Designing a nanobody against an oxidoreductase C-terminal domain

A phenylalanine sits in a loop of the target, beside a patch of hydrophobic strand residues. The target is an oxidoreductase C-terminal domain-containing protein from Actinomycetes, possibly just one domain of it, and the binder is a nanobody. Nothing here is measured: all structures and binding effects are computed predictions.

Target sequence: MPYVWSDQFGLKIQVAGRTDLADEVVPLHGDGLDGGPVRGTVVGYFAGGELVAVAAFGAARYLPRYRSLVAAGAGPAAVSAVAGELRSAATR

Starting nanobody: QVQLQESGGGLVQAGGSLRLSCAASGNTSNIAIMGWYRQAPGKEREFVAGIFSGVTWYADSVKGRFTISRDNAKNTVYLQMNSLKPEDTAVYYCAAAKYGSPDTYWGQGTQVTVSS

Computed backbone of the complex, before any changes:
């Protein structure tokens, strides 16, 4: 599974998988995809209903869970469940 | 393996605009993150803007004035700089990161000078 990691662009950025394969792009956490604050943003990339990549922007704590979902080719329901679980944990 | 070439720098009056371009060549198929840095005389190189897969972000000092964009088909990233101030005077560097490498690739830089 392809991976990129960088501190050189003003925040910690980690990407698991290839985003150029995607036919659908979904915000999983934060508002960076919609022009809001980028820190805390996680974006999911789907191809044919399978998660093919995840990008985290100053949100490294989420990446292990989503990396596993990319490796498994997880569907939208499984990804949404993990996102909901992680959002609930962050508000406690 | 990746060469980055900036263009579009120059002299402009305060309040003016410039558009920088950075074309990537060589082994470009795995370029993931692209962005811009700048370095003023006697200062450290500082982050300006980044772009990856539809997500953009900016240093606070340029937010609302500068816009980064990218043409993936041309492997080119742009920086639209509006409402320029003398403190924006610097050499502007293009930067890129590739999948599978921890390294950051840098261009040679293009000079931007904003006169008051």
């Amino acid at each position: 599974m392809p991976y990129v990691w960088s501190d050189q662009f003003g925040l910690k950025i980690q990407v698991a998988g290839r985003t150029d394969l995607a036919d659908e792009v979904v915000p999983l956490h934060g508002d960076g995809l919609d022009g809001g604050p980028v820190r805390g943003t996680v974006v999911g990339y789907f191809a044919g209903g399978e998660l093919v990549a995840v990008a985290a922007f100053g949100a490294a704590r989420y990446l292990p869970r989503y990396r596993s979902l990319v490796a498994a080719g997880a569907g939208p329901a499984a990804v949404s469940a993990v996102a909901g679980e992680l959002r609930s944990a962050a508000t406690r | 393996q990746v060469q980055l070439q900036e263009s579009g720098g120059g002299l402009v009056q305060a309040g003016g605009s410039l558009r920088l371009s950075c074309a990537a060549s060589g082994n470009t198929s795995n370029i993931a993150i692209m962005g811009w840095y700048r370095q003023a005389p006697g200062k450290e190189r500082e982050f300006v803007a980044g772009i990856f897969s539809g997500v953009t972000w900016y240093a606070d000092s340029v937010k609302g004035r500068f816009t980064i964009s990218r043409d993936n088909a041309k492997n080119t990233v742009y920086l639209q700089m509006n409402s320029l101030k003398p403190e924006d005077t610097a050499v502007y560097y293009c930067a890129a990161a590739k999948y599978g490498s921890p390294d950051t690739y840098w261009g040679q830089g293009t000079q931007v000078t904003v006169s008051s």

Numbering is sequential along each chain, with no antibody scheme. The phenylalanine is target F9. All changes are in the binder, and each mutant is compared with its parent, the best design so far.

Mutant 1. Binder I33, in CDR1, packs against target F9 and I13, and V55, in CDR2, against target L33 and F57. What follows from I to T at position 33 with V to Y at position 55?

Result: Predicted binding is far weaker, with no reliable pose. Threonine offers less hydrophobic surface and tyrosine may crowd its site; either could be responsible.

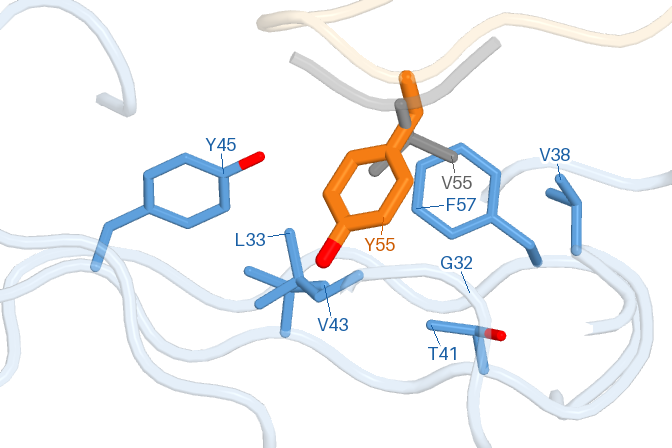
V to Y at position 55 near target L33 and F57, with the old side chain gray, the new one orange and target residues blue. Each close-up shows one of several predicted models, with close polar atoms joined by dashes; the text goes by what most predictions agree on, which may be fewer bonds.

Mutant 2. Binder W57, in CDR2, hydrogen-bonds to the backbone of target F9 and contacts target F9, L11, I13, V38 and F57. A96, in CDR3, grazes target F9. What about W to H at position 57 with A to I at position 96?

Result: The model cannot place this mutant confidently, and predicted binding is much weaker. Histidine is probably too small and polar to cover tryptophan's patch, though isoleucine may contribute.

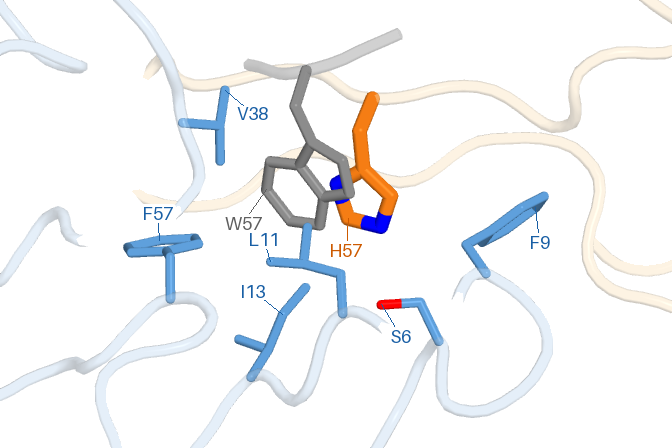
W to H at position 57, near target F9, L11, I13, V38 and F57.

Mutant 3. In CDR1, N30 brushes target R18 and A32 brushes target V4. What do N to D at position 30 and A to R at position 32 do?

Result: Predicted binding is about the same, so the parent stays. Binder R32 hydrogen-bonds to target T19 and forms a salt bridge with target D20, while D30 finds no steady partner. Exposed salt bridges often add little, and some packing is lost elsewhere.

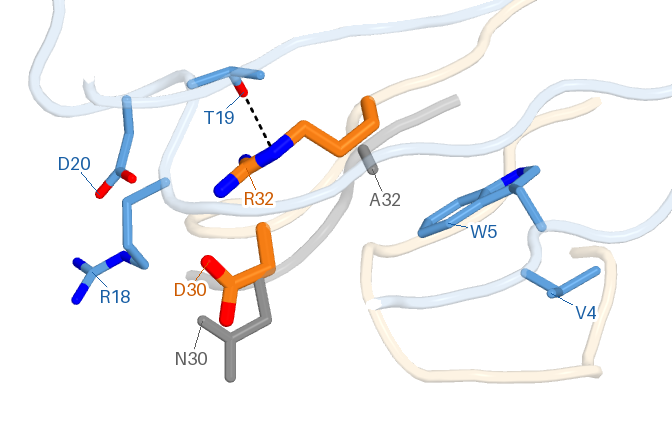
A to R at position 32 and N to D at position 30, near target R18, T19 and D20.

Mutant 4. Binder A32 grazes target V4, and A97, in CDR3, rests on target F9. How does A to L at position 32 fare with A to M at position 97?

Result: Predicted binding is stronger, and this becomes the parent. M97 reaches target V4 and S6 as well as F9, while L32 lightly touches target V4, V15 and T19. The longer hydrophobic side chains plausibly fill space that alanine leaves empty.

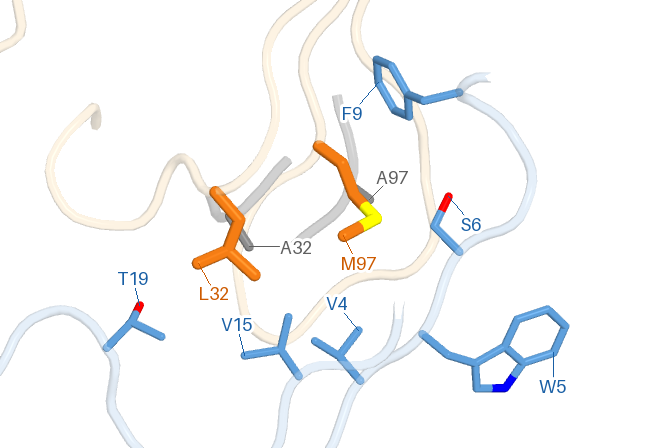
A to M at position 97 and A to L at position 32, near target V4, S6, F9 and V15.

Mutant 5. Binder I33 lies against target F9 and I13, and A96 just meets target F9. What comes of I to E at position 33 with A to V at position 96?

Result: The prediction is weaker binding. E33 hydrogen-bonds to target S6 and Q8 instead of packing, and V96 makes no steady contact. Binder Y37 and W57 lose their bonds to the target backbone. A charge seems ill suited to this hydrophobic spot.

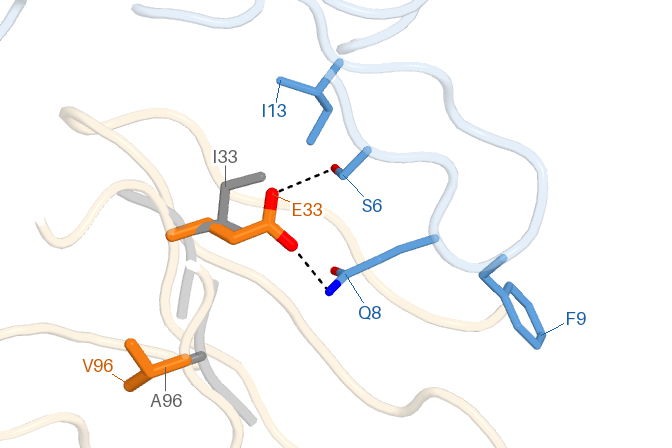
I to E at position 33 and A to V at position 96, near target S6, Q8, F9 and I13.

Mutant 6. Binder V55 contacts target G32, L33 and F57. Y99, in CDR3, contacts target P2, V4 and R18 and hydrogen-bonds to the G17 backbone. What about V to P at position 55 with Y to V at position 99?

Result: Predicted binding weakens. P55 still packs, against target L33, V43 and F57, but V99 only skims target P2. Valine probably lacks the reach and hydrogen bonding useful here.

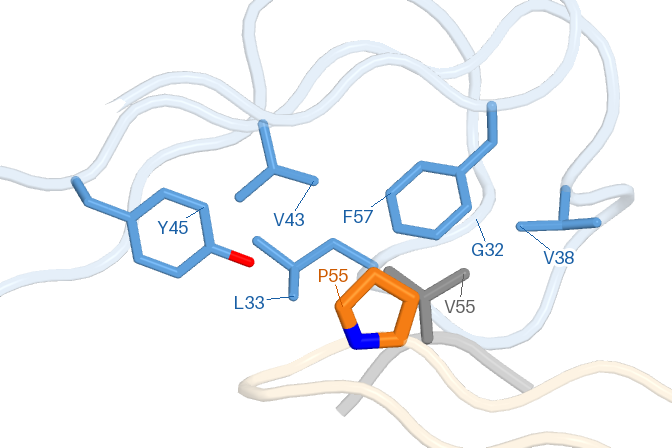
V to P at position 55, near target L33, V43 and F57.

Mutant 7. Binder V55 sits against target G32, L33 and F57, and M97 spans target V4, S6 and F9. What follows from V to I at position 55 with M to N at position 97?

Result: This pair is predicted to bind more weakly. I55 adds target V38, but N97 keeps only target F9. The shorter, polar asparagine may reopen the space methionine fills.

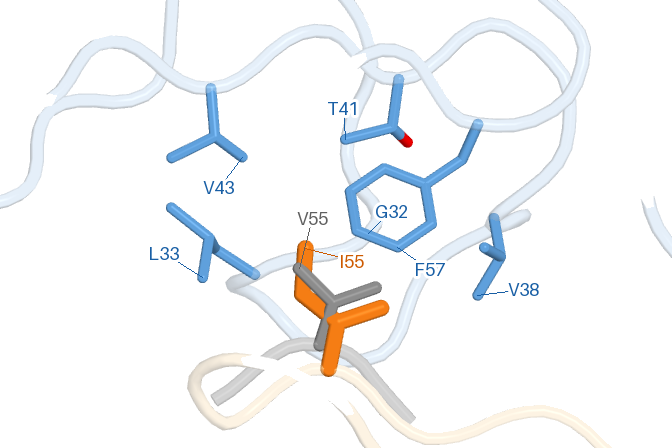
V to I at position 55, near target G32, L33, V38 and F57.

Mutant 8. Binder F52, in CDR2, covers target I13, V15, A55 and F57, and V55 also meets target F57. How does F to Q at position 52 fare with V to I at position 55?

Result: Weaker binding is predicted. I55 adds target V38 and V43, while Q52 retains only target F57. A polar amide may suit this hydrophobic surface poorly, though isoleucine could share the blame.

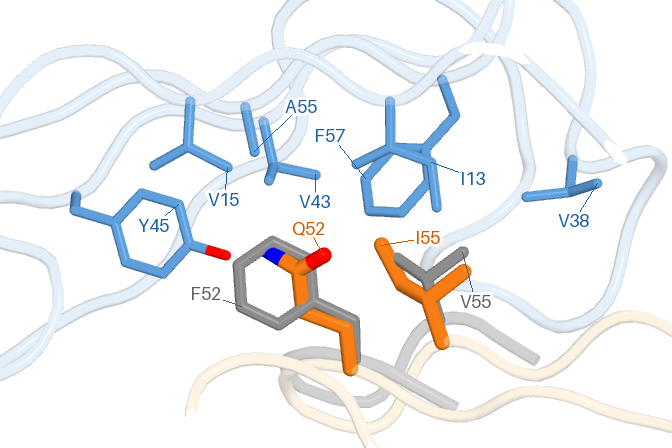
V to I at position 55 and F to Q at position 52, near target V15, V38, V43 and F57.

Mutant 9. Binder F52 covers that same surface, and T104, in CDR3, grazes target Q8 and F9. What do F to S at position 52 and T to I at position 104 do?

Result: Predicted binding is far weaker, and no dependable pose emerges. Small, polar serine likely leaves the hydrophobic strands uncovered; isoleucine's part is unknown.

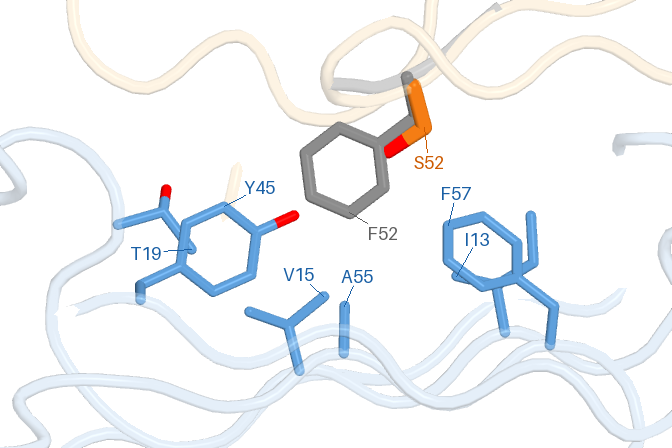
F to S at position 52, laid onto the parent's pose near target I13, V15, A55 and F57.

Mutant 10. Binder F52 lies on target I13, V15, A55 and F57, and A96 brushes target F9. What about F to Q at position 52 with A to V at position 96?

Result: Predicted binding comes out weaker. Q52 touches target F57 and hydrogen-bonds to target Y45, while V96 still only brushes target F9. The new bond apparently cannot make up for lost hydrophobic character, although valine may also cost something.

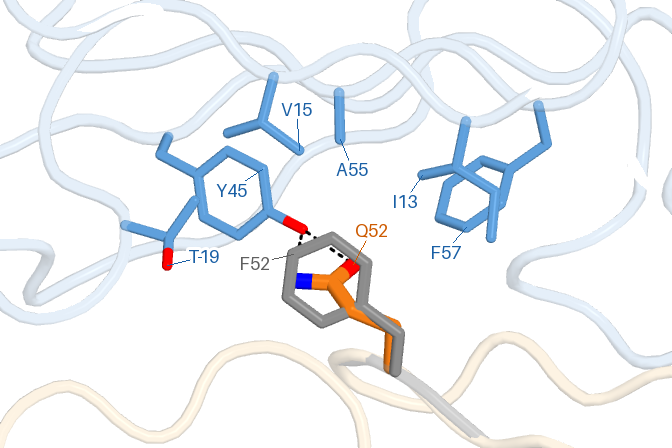
F to Q at position 52, near target Y45 and F57.

Mutant 11. Binder S53, in CDR2, touches and hydrogen-bonds to target Y45. Y99 contacts target P2, V4 and R18 and bonds to the G17 backbone. What comes of S to A at position 53 with Y to F at position 99?

Result: Binding is weaker in the model. A53 stays against target Y45 and F99 against target P2 and V4, but both hydrogen bonds and the R18 contact disappear. Each change removes only a hydroxyl, so at least one of those groups probably matters.

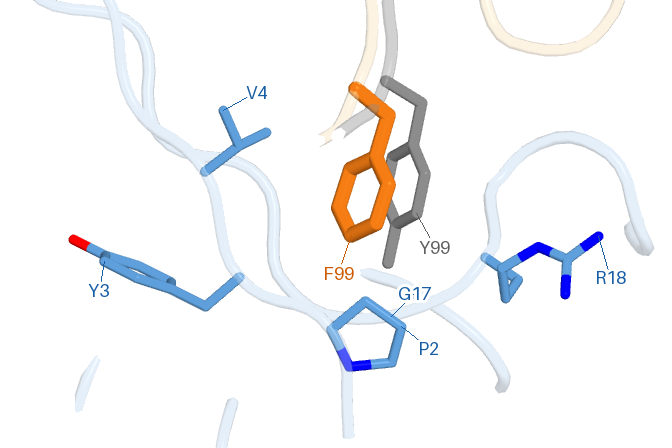
Y to F at position 99, near target P2, V4, G17 and R18.

Mutant 12. Binder V55 contacts target G32, L33 and F57, and A96 grazes target F9. What follows from V to K at position 55 with A to Y at position 96?

Result: Predicted binding is much weaker, with no trustworthy pose. Lysine brings charge to a hydrophobic patch, and tyrosine may be too bulky for alanine's place.

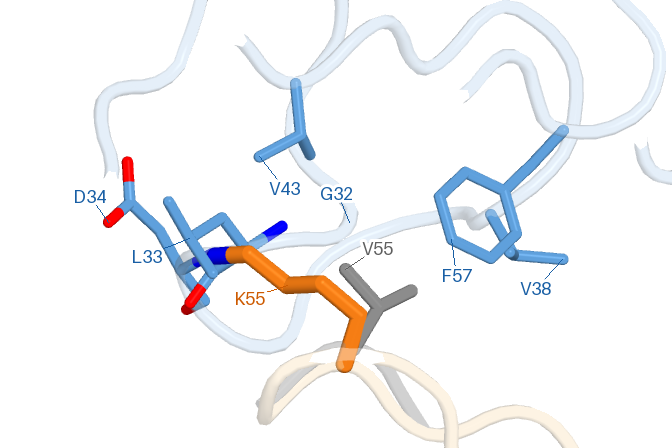
V to K at position 55, laid onto the parent's pose near target L33, V38 and F57.

Mutant 13. Binder Y99 engages target P2, V4, G17 and R18, while G100 has no steady contact. How does Y to E at position 99 fare with G to Y at position 100?

Result: Stronger predicted binding makes this the new parent. Y100 packs against target P2 and R18 and hydrogen-bonds to R18. E99 bonds to the side chain and backbone of target T19, despite the like charge of target D20 nearby. The new ring seems to take over the old one's role, freeing position 99 for other bonds.

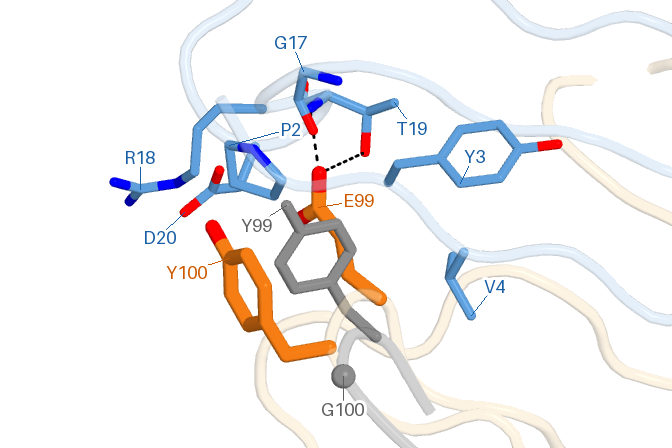
Y to E at position 99 and G to Y at position 100, near target P2, R18, T19 and D20.

Mutant 14. Binder N30 now rests on target D20, and G35 grazes target F9. What do N to T at position 30 and G to F at position 35 do?

Result: The model predicts weaker binding. T30 only skims target D20. F35 packs on target F9, but binder A95 loses that contact and binder F47 loses target G10. The added ring may displace its neighbors.

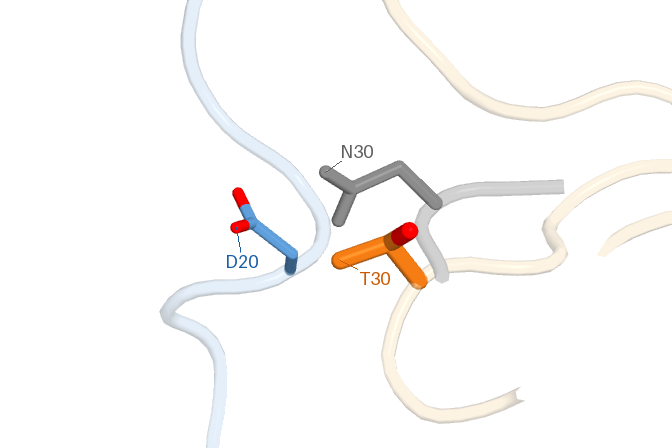
N to T at position 30, near target D20.

Mutant 15. Binder F52 covers target I13, V15, A55 and F57, and E99 bonds to target T19, close to D20. What about F to L at position 52 with E to Y at position 99?

Result: Predicted binding is stronger, and this mutant becomes the parent. Y99 packs on target R18 and hydrogen-bonds to target T19 and the T19 and D20 backbone. Binder N30 gains a bond to target R18, and binder S53 one to target T19. Removing charge repulsion plausibly helps. L52 stays hydrophobic but, like glutamine, packs only on target F57, so contacts do not explain its part.

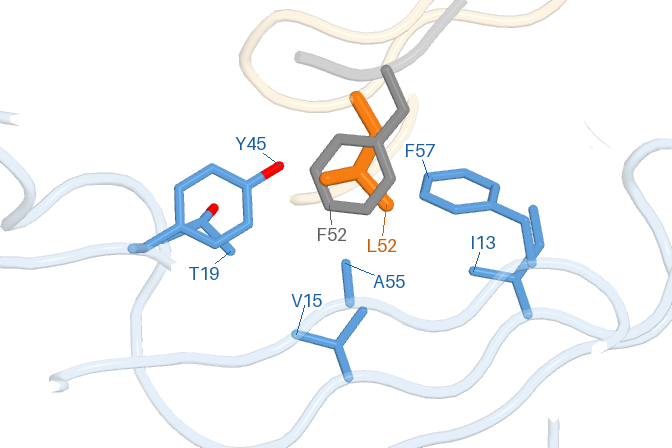
F to L at position 52, near target I13, V15, A55 and F57.

Mutant 16. Binder W57 bonds to the target F9 backbone and contacts target L11, I13, V38 and F57. Y100 rests on target P2. What comes of W to I at position 57 with Y to L at position 100?

Result: The pose shifts, and predicted binding is far weaker. I57 keeps only target V38 and F57, L100 just brushes target Y3, and binder I33 loses target F9 and I13. Isoleucine lacks tryptophan's breadth and hydrogen-bond donor, a likely cause, though the other lost ring may matter too.

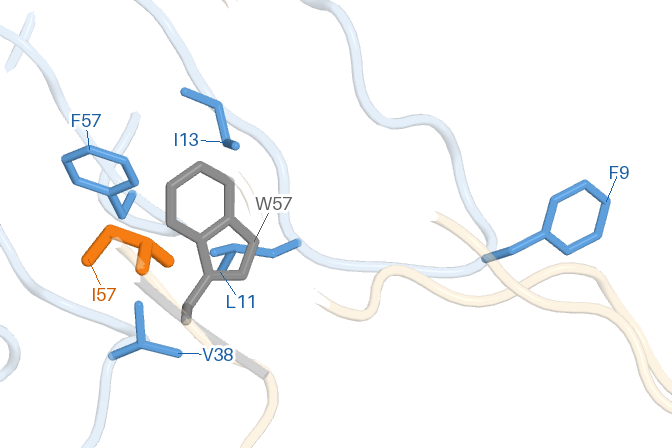
W to I at position 57, near target F9, L11, I13, V38 and F57.

The best design is mutant 15, with a confidently modelled interface and far stronger predicted binding than the start. It carries A to L at position 32, F to L at position 52, A to M at position 97 and G to Y at position 100; position 99 is tyrosine again.

Final nanobody: QVQLQESGGGLVQAGGSLRLSCAASGNTSNILIMGWYRQAPGKEREFVAGILSGVTWYADSVKGRFTISRDNAKNTVYLQMNSLKPEDTAVYYCAAMKYYSPDTYWGQGTQVTVSS

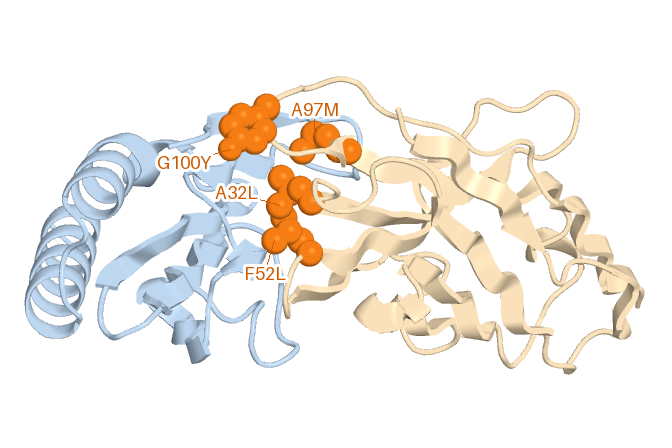
The final complex, with the target pale blue, the binder pale orange and side chains that differ from the start as orange spheres.

Because changes come in pairs, advice on any single position is an inference. The predictions favor a hydrophobic enclosure for target F9, built from binder I33, F47, A95 and M97, with binder Y37 and W57 bonding to the loop's backbone. They favor tryptophan at binder position 57 to cover the adjoining patch, leucine at 32, a sizeable hydrophobic residue at 52 and valine at 55. Around target P2, R18 to D20 and Y45, they favor groups that both pack and hydrogen-bond: binder S53 and tyrosines at 99 and 100. They disfavor polar or charged replacements at binder positions 33, 52, 55 and 97, shrinking W57, and added bulk at 35, 55 or 96.